User: The target is sulfur reduction protein DsrE: MAKKLFILCTHGPEDGERAIIPFVMATAAQASDVEVVMGFQAEGVKLADKGNLAKVSAPNFPAFADLVAAYIEGGGKMLVCGPCVKTYGIDPAKDFHEGAVVVGAATFVEEAVNANSSLVY

The starting nanobody is: QVQLVESGGGLVQAGGSLRLSCAASGITSKNFLAAWYRQDPGKQRALVARIGRNGHTHYDDSVKGRFTISRDNAKNTVHLQMNSLKPEDTAVYYCNALDLLRAERYWGQGTQVTVSS

Predicted complex (target, then binder):
């Protein structure tokens, strides 16, 4: 049975390392044949916004845009907190990466409970 | 040791075509993101095209419809087919690979593309 990893992201451009490292972990997991679901809450929802790709960086890490592209191509899911996107003025129809969707708390809980492990950043 | 070696550059007339090739050695899995970058004198390298491990592509707007990136995982090669070349395409082109397991990025030595009017 394939293993599943849930990764919750709570930081965006204000903390480049915490924004990027979960994507490093997600893409490495996919490269190891681990299914990944990423959840985004608080400032982390900014990572689901295409307009923020260039704003996220950290020294000595790969370009954020490349990691996001690799994650999406790997079939990764992006589940985004609804109230949080309103807080930051993000428009899901215009701003989201392909395949990113707004979900409610029950979906985050279900994904975390059904994963083999969870990581929170 | 990971090595990327570019080939296929050269001088071509405007409207012509070139095919750049990048041979990767020392990368033992197909879990890498491959790309071609270009560098103009005095500027930083800029993304031209990117291809993921499963073939999903992205192109800079200036080359869409004219350039095609592809990869052959059996041979560990990456190609950039450059059609309808323009003088503004003149640059040094670099092959790039991002190893997704290690989060490590590798560069080739570069190959010159010169497009004459």
């Amino acid at each position: 049975m394939a293993k599943k990893l849930f990764i919750l992201c709570t930081h965006g451009p204000e903390d480049g390392e915490r924004a990027i490292i979960p994507f490093v972990m997600a893409t490495a997991a996919q490269a190891s044949d681990v299914e990944v679901v990423m959840g985004f809450q608080a400032e982390g929802v900014k990572l689901a916004d295409k307009g923020n790709l260039a704003k996220v960086s950290a020294p000595n890490f790969p370009a954020f845009a490349d990691l996001v592209a690799a994650y999406i191509e790997g079939g990764g899911k992006m589940l985004v907190c609804g109230p949080c996107v309103k807080t930051y003025g993000i428009d899901p129809a215009k701003d989201f990466h392909e395949g990113a969707v707004v979900v409610g708390a029950a979906t985050f809980v279900e994904e975390a409970v059904n994963a083999n492990s969870s990581l929170v950043y | 040791q990971v090595q990327l070696v570019e080939s296929g550059g050269g001088l071509v007339q405007a409207g012509g075509s070139l095919r750049l090739s990048c041979a990767a050695s020392g990368i033992t899995s197909k879990n890498f993101l491959a790309a071609w970058y270009r560098q103009d004198p005095g500027k930083q390298r800029a993304l031209v095209a990117r291809i993921g491990r499963n073939g999903h592509t992205h192109y800079d707007d200036s080359v869409k419809g004219r350039f095609t990136i592809s990869r052959d995982n059996a041979k560990n090669t990456v190609h950039l087919q450059m059609n309808s070349l323009k003088p503004e395409d003149t640059a040094v082109y670099y092959c790039n690979a991002l190893d997704l397991l290690r989060a490590e990025r590798y560069w080739g030595q570069g190959t010159q593309v010169t497009v004459s009017s």

Reply: All structures and binding outcomes here are computational predictions, not measurements.

User: Numbering sequentially along each chain, what does N54K/H56A do in the binder's CDR2?

Reply: It comes out ahead in the prediction and becomes the current lead. Both positions still rest against target Glu73 and hydrogen-bond to it through their backbones, although Asn54's side-chain bond is lost. Lysine may suit the nearby negative charge, but neither replacement can be credited separately.

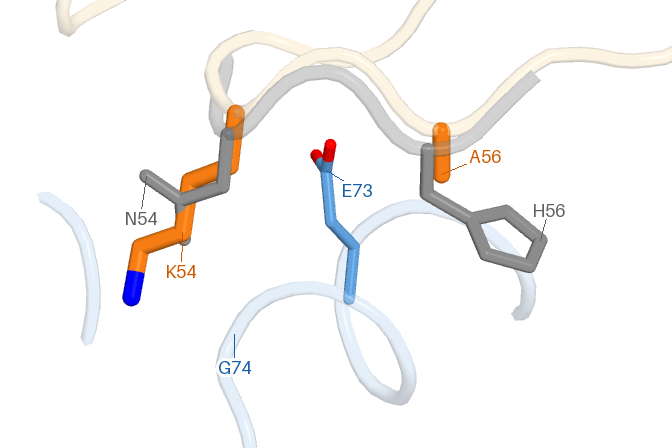
N54K/H56A beside target Glu73 and Gly74, with old side chains gray, new ones orange and target residues blue. The close-ups each come from a single predicted structure, whose polar contacts are dashed; the description keeps to bonds found in a majority of the models.

User: Building on that, what about L33I/L100G?

Reply: Computed binding goes down sharply. In the current lead, CDR1 Leu33 lies against target Asp66 and Ala70, and CDR3 Leu100 also meets Ala70. The variant has no reliable placement. Reshaping one leucine and removing the other's side chain may spoil the fit against this helix.

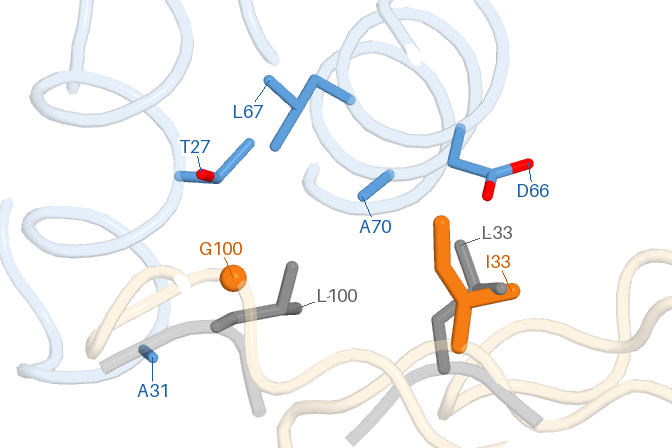
L33I/L100G laid onto the current lead's pose, near target Asp66, Leu67 and Ala70.

User: How does L33R/L98F fare?

Reply: It falls far behind in the prediction. Leu33 normally meets the target helix and CDR3 Leu98 meets target Pro62, but the new contacts are uncertain. Added charge, added bulk or both may be hard to accommodate.

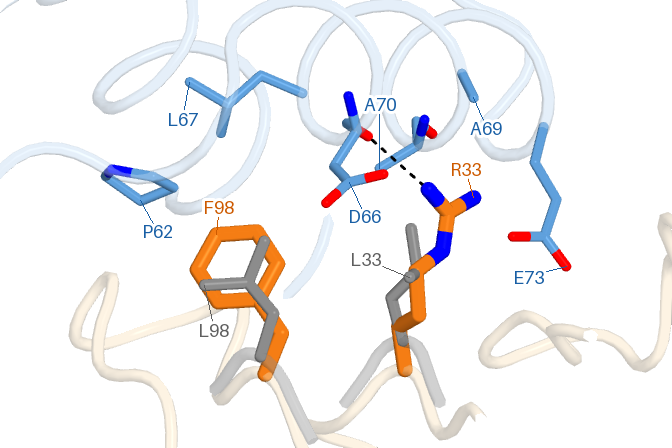
L33R/L98F with target Pro62, Asp66 and Ala70.

User: And G52K/R53L in CDR2?

Reply: The predicted effect is strongly negative. Binder Gly52 grazes target Glu73, while Arg53's backbone bonds to it. The variant finds no dependable binding position, perhaps because a long side chain replacing glycine distorts the loop.

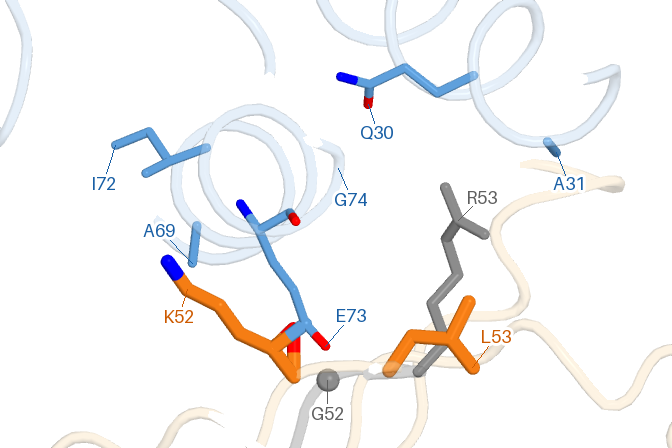
G52K/R53L near target Gln30, Ala31 and Glu73.

User: What happens with R50K?

Reply: Computed binding is about unchanged, so the current lead keeps Arg50. Lysine preserves this CDR2 position's salt bridge to target Asp66, suggesting that either positive side chain serves.

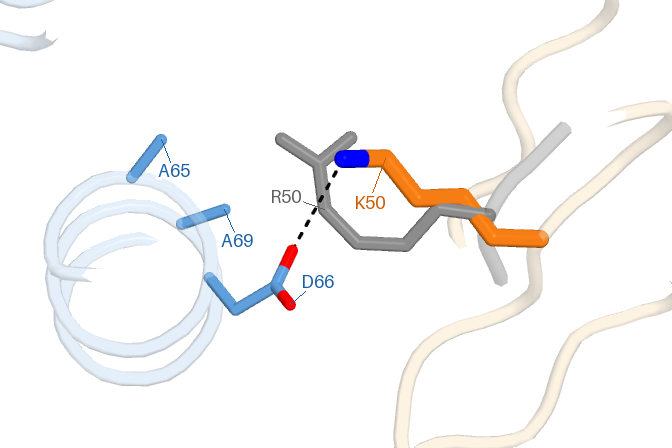
R50K beside target Ala65, Asp66 and Ala69.

User: What about R53H/A103S?

Reply: This variant comes out behind in the prediction. Binder His53 retains the backbone bond to target Glu73. In CDR3, Ala103 brushes target Val24 and Pro62, whereas serine brushes only Val24. A hydroxyl may suit that nonpolar patch poorly, though losing arginine could also matter.

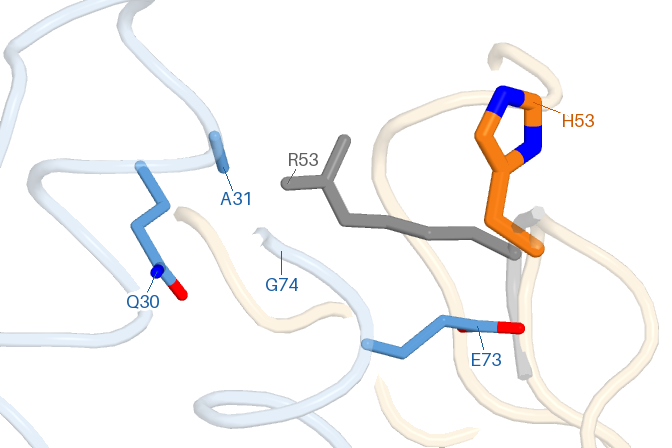
R53H with target Gln30, Ala31 and Glu73.

User: How does G52N/L100Q compare?

Reply: Computed binding drops steeply. The current lead's Gly52 sits by target Glu73 and its Leu100 against target Ala70, but the variant cannot be placed with confidence. A disturbed CDR2 or a polar group on a nonpolar surface could be responsible.

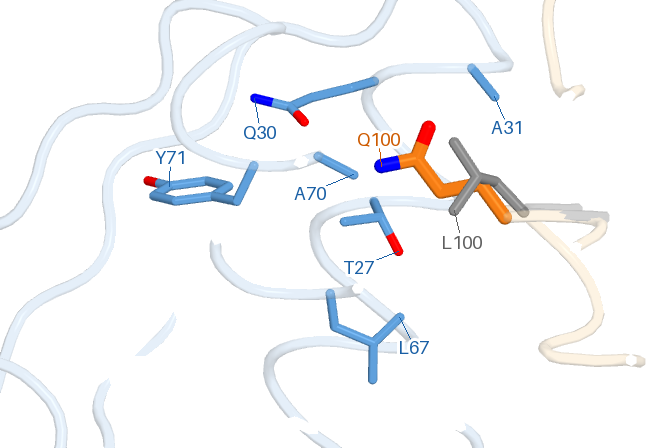
L100Q laid onto the current lead's pose, near target Thr27, Leu67 and Ala70.

User: What does F32Y do in CDR1?

Reply: The predicted effect is roughly neutral, and Phe32 stays. Neither ring makes a lasting target contact, so the added hydroxyl apparently has no partner there.

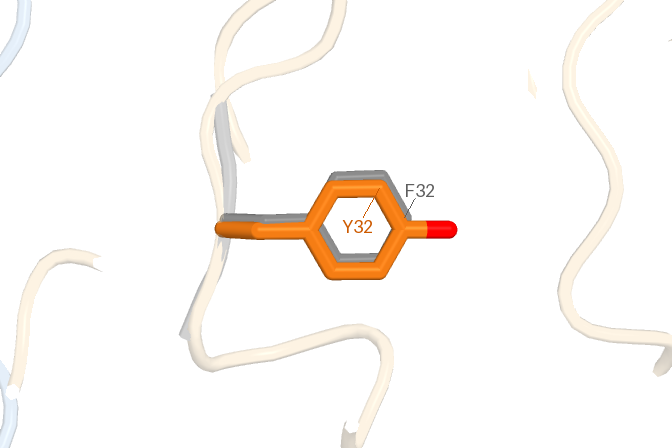
F32Y, with no target residue close enough to draw.

User: And R105Y in CDR3?

Reply: Computed binding goes up greatly, making this the current lead. Arg105 forms a salt bridge with target Asp66. Tyrosine instead hydrogen-bonds to Asp66, bonds to the backbone of target Ala63 and leans on target Pro62. Binder Ala103 also settles against target Val24. A ring tipped with a hydroxyl seems to suit this partly nonpolar, partly polar site better than a flexible charged chain.

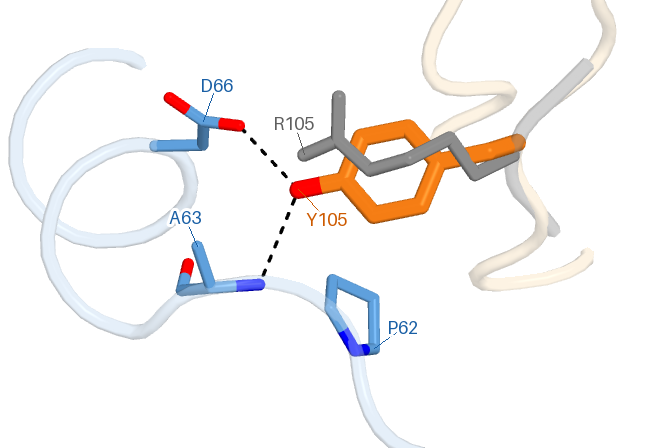
R105Y with target Pro62, Ala63 and Asp66.

User: With Tyr105 in place, what does A103E do?

Reply: Its predicted effect is negative. Glutamate touches target Val24 and Pro62 just as alanine does, so the contacts alone do not explain the loss. Holding a charge against nonpolar residues, partly away from water, may be the cost.

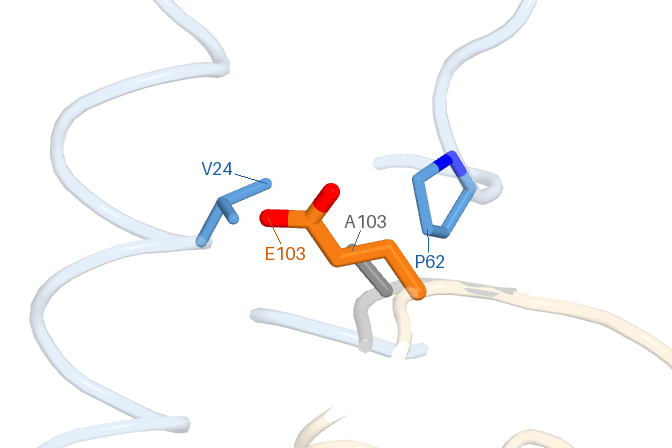
A103E beside target Val24 and Pro62.

User: What about G52N alone?

Reply: It lands far behind in the prediction. Like glycine, asparagine only grazes target Glu73, but binder Arg53 and Lys54 lose their backbone bonds to that residue, and Arg50 loses its salt bridge to target Asp66. Arg53 instead engages target Ala31 and Asp33. This suggests a displaced loop whose new contacts fail to compensate.

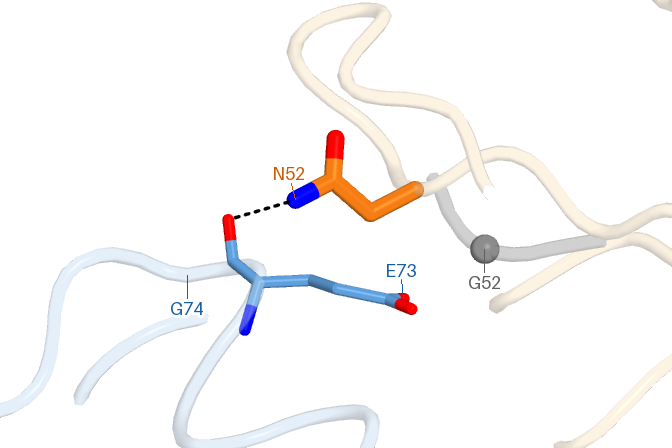
G52N near target Glu73 and Gly74.

User: And G52S?

Reply: Computed binding again goes down sharply. Serine keeps the faint contact with target Glu73, but binder Arg53, Gly55 and Ala56 lose their backbone bonds to it. Even a small side chain appears disruptive, so the loop probably needs glycine's minimal size or its unusual backbone angles.

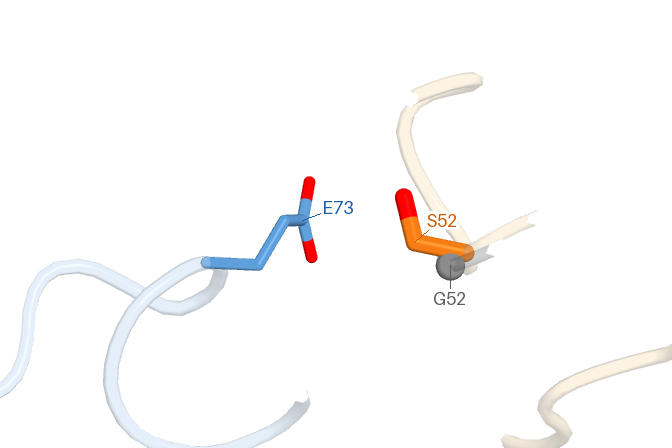
G52S beside target Glu73.

User: How does G52E/Y105F do?

Reply: The predicted effect is heavily negative, with no trustworthy arrangement of the complex. Phenylalanine lacks the hydroxyl that binder Tyr105 offers target Ala63 and Asp66. However, other replacements of Gly52 are very costly alone, so this variant cannot show what that hydroxyl is worth.

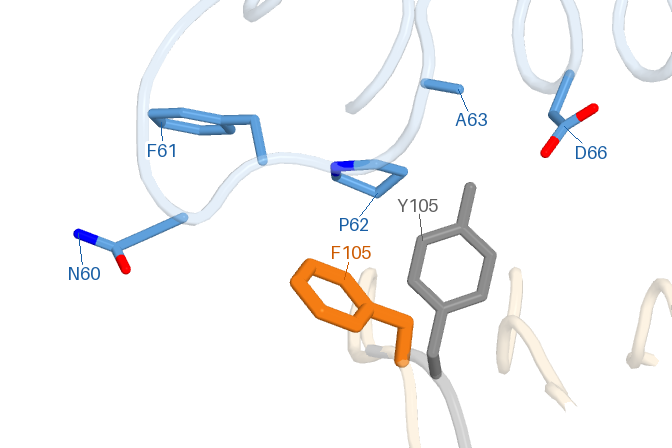
Y105F with target Pro62, Ala63 and Asp66.

User: What about R53T/L101I?

Reply: Computed binding goes down. Binder Thr53 keeps the backbone bond to target Glu73. In CDR3, Leu101 covers target Ala28 and Ala31, while isoleucine reaches only Ala31. Branching nearer the backbone may fit less well, though the replacements' effects cannot be separated.

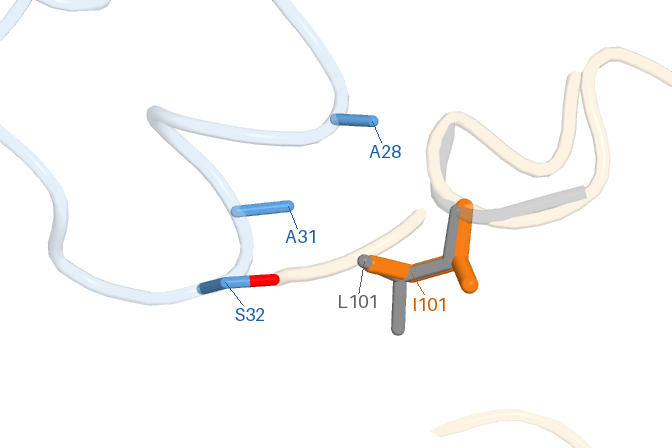
L101I near target Ala28, Ala31 and Ser32.

User: What does L98H do?

Reply: It comes out far behind in the prediction. Histidine keeps leucine's contact with target Pro62 and adds Leu67, while binder Tyr37 bonds to target Asp66 and binder Leu101 meets target Ser32. Yet binder Leu100, Leu101 and Ala103 lose their contacts with target Ala70, Ala28 and Val24, respectively. The polar ring seems to unsettle CDR3's wider nonpolar fit.

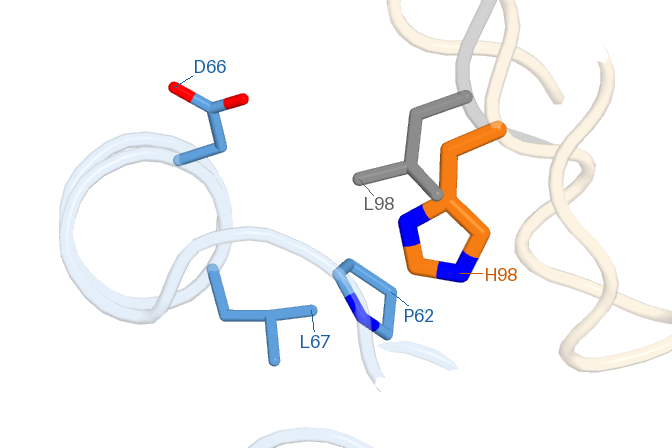
L98H with target Pro62, Asp66 and Leu67.

User: And N31H/D99N?

Reply: The predicted effect is positive, and this becomes the current lead. CDR1 position 31 only skims target Ala31 before and after, and CDR3 position 99 has no persistent target contact either way. Binder Arg53 gains a hydrogen bond to the backbone of target Gln30. The replaced residues' own contacts do not explain the gain, which may be indirect.

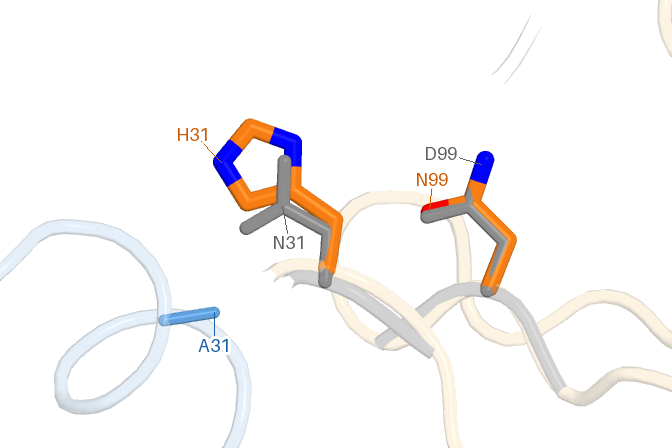
N31H/D99N with target Ala31.

User: Which design is best overall, and what does this target want?

Reply: The best carries N31H/N54K/H56A/D99N/R105Y and comes out far ahead of the start, with a confidently predicted interface: QVQLVESGGGLVQAGGSLRLSCAASGITSKHFLAAWYRQDPGKQRALVARIGRKGATHYDDSVKGRFTISRDNAKNTVHLQMNSLKPEDTAVYYCNALNLLRAEYYWGQGTQVTVSS

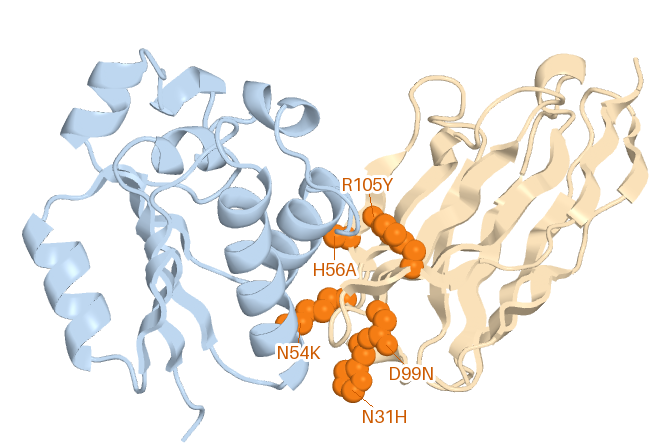
The whole final complex, with the target pale blue, the binder pale orange and side chains differing from the start as orange spheres.

The predictions favor a CDR2 whose backbone, from positions 53 to 56, hydrogen-bonds to target Glu73. That arrangement appears to depend on Gly52, despite its slight direct contact. Arg53, Lys54 and Ala56 suit the loop, though none is tested alone. Binder position 50 can offer either arginine or lysine to target Asp66.

They also favor nonpolar side chains on the target's small nonpolar residues: binder Leu33 and Leu100 on Ala70, Leu98 on Pro62, Leu101 on Ala28 and Ala31, and Ala103 on Val24 and Pro62. Binder Tyr105 gives the clearest single predicted gain, combining ring contact with hydrogen bonds.

The predictions argue most directly against a side chain at binder position 52, histidine at 98 and glutamate at 103. Paired replacements also suggest caution about altering Leu33, Arg53, Leu100 or Leu101.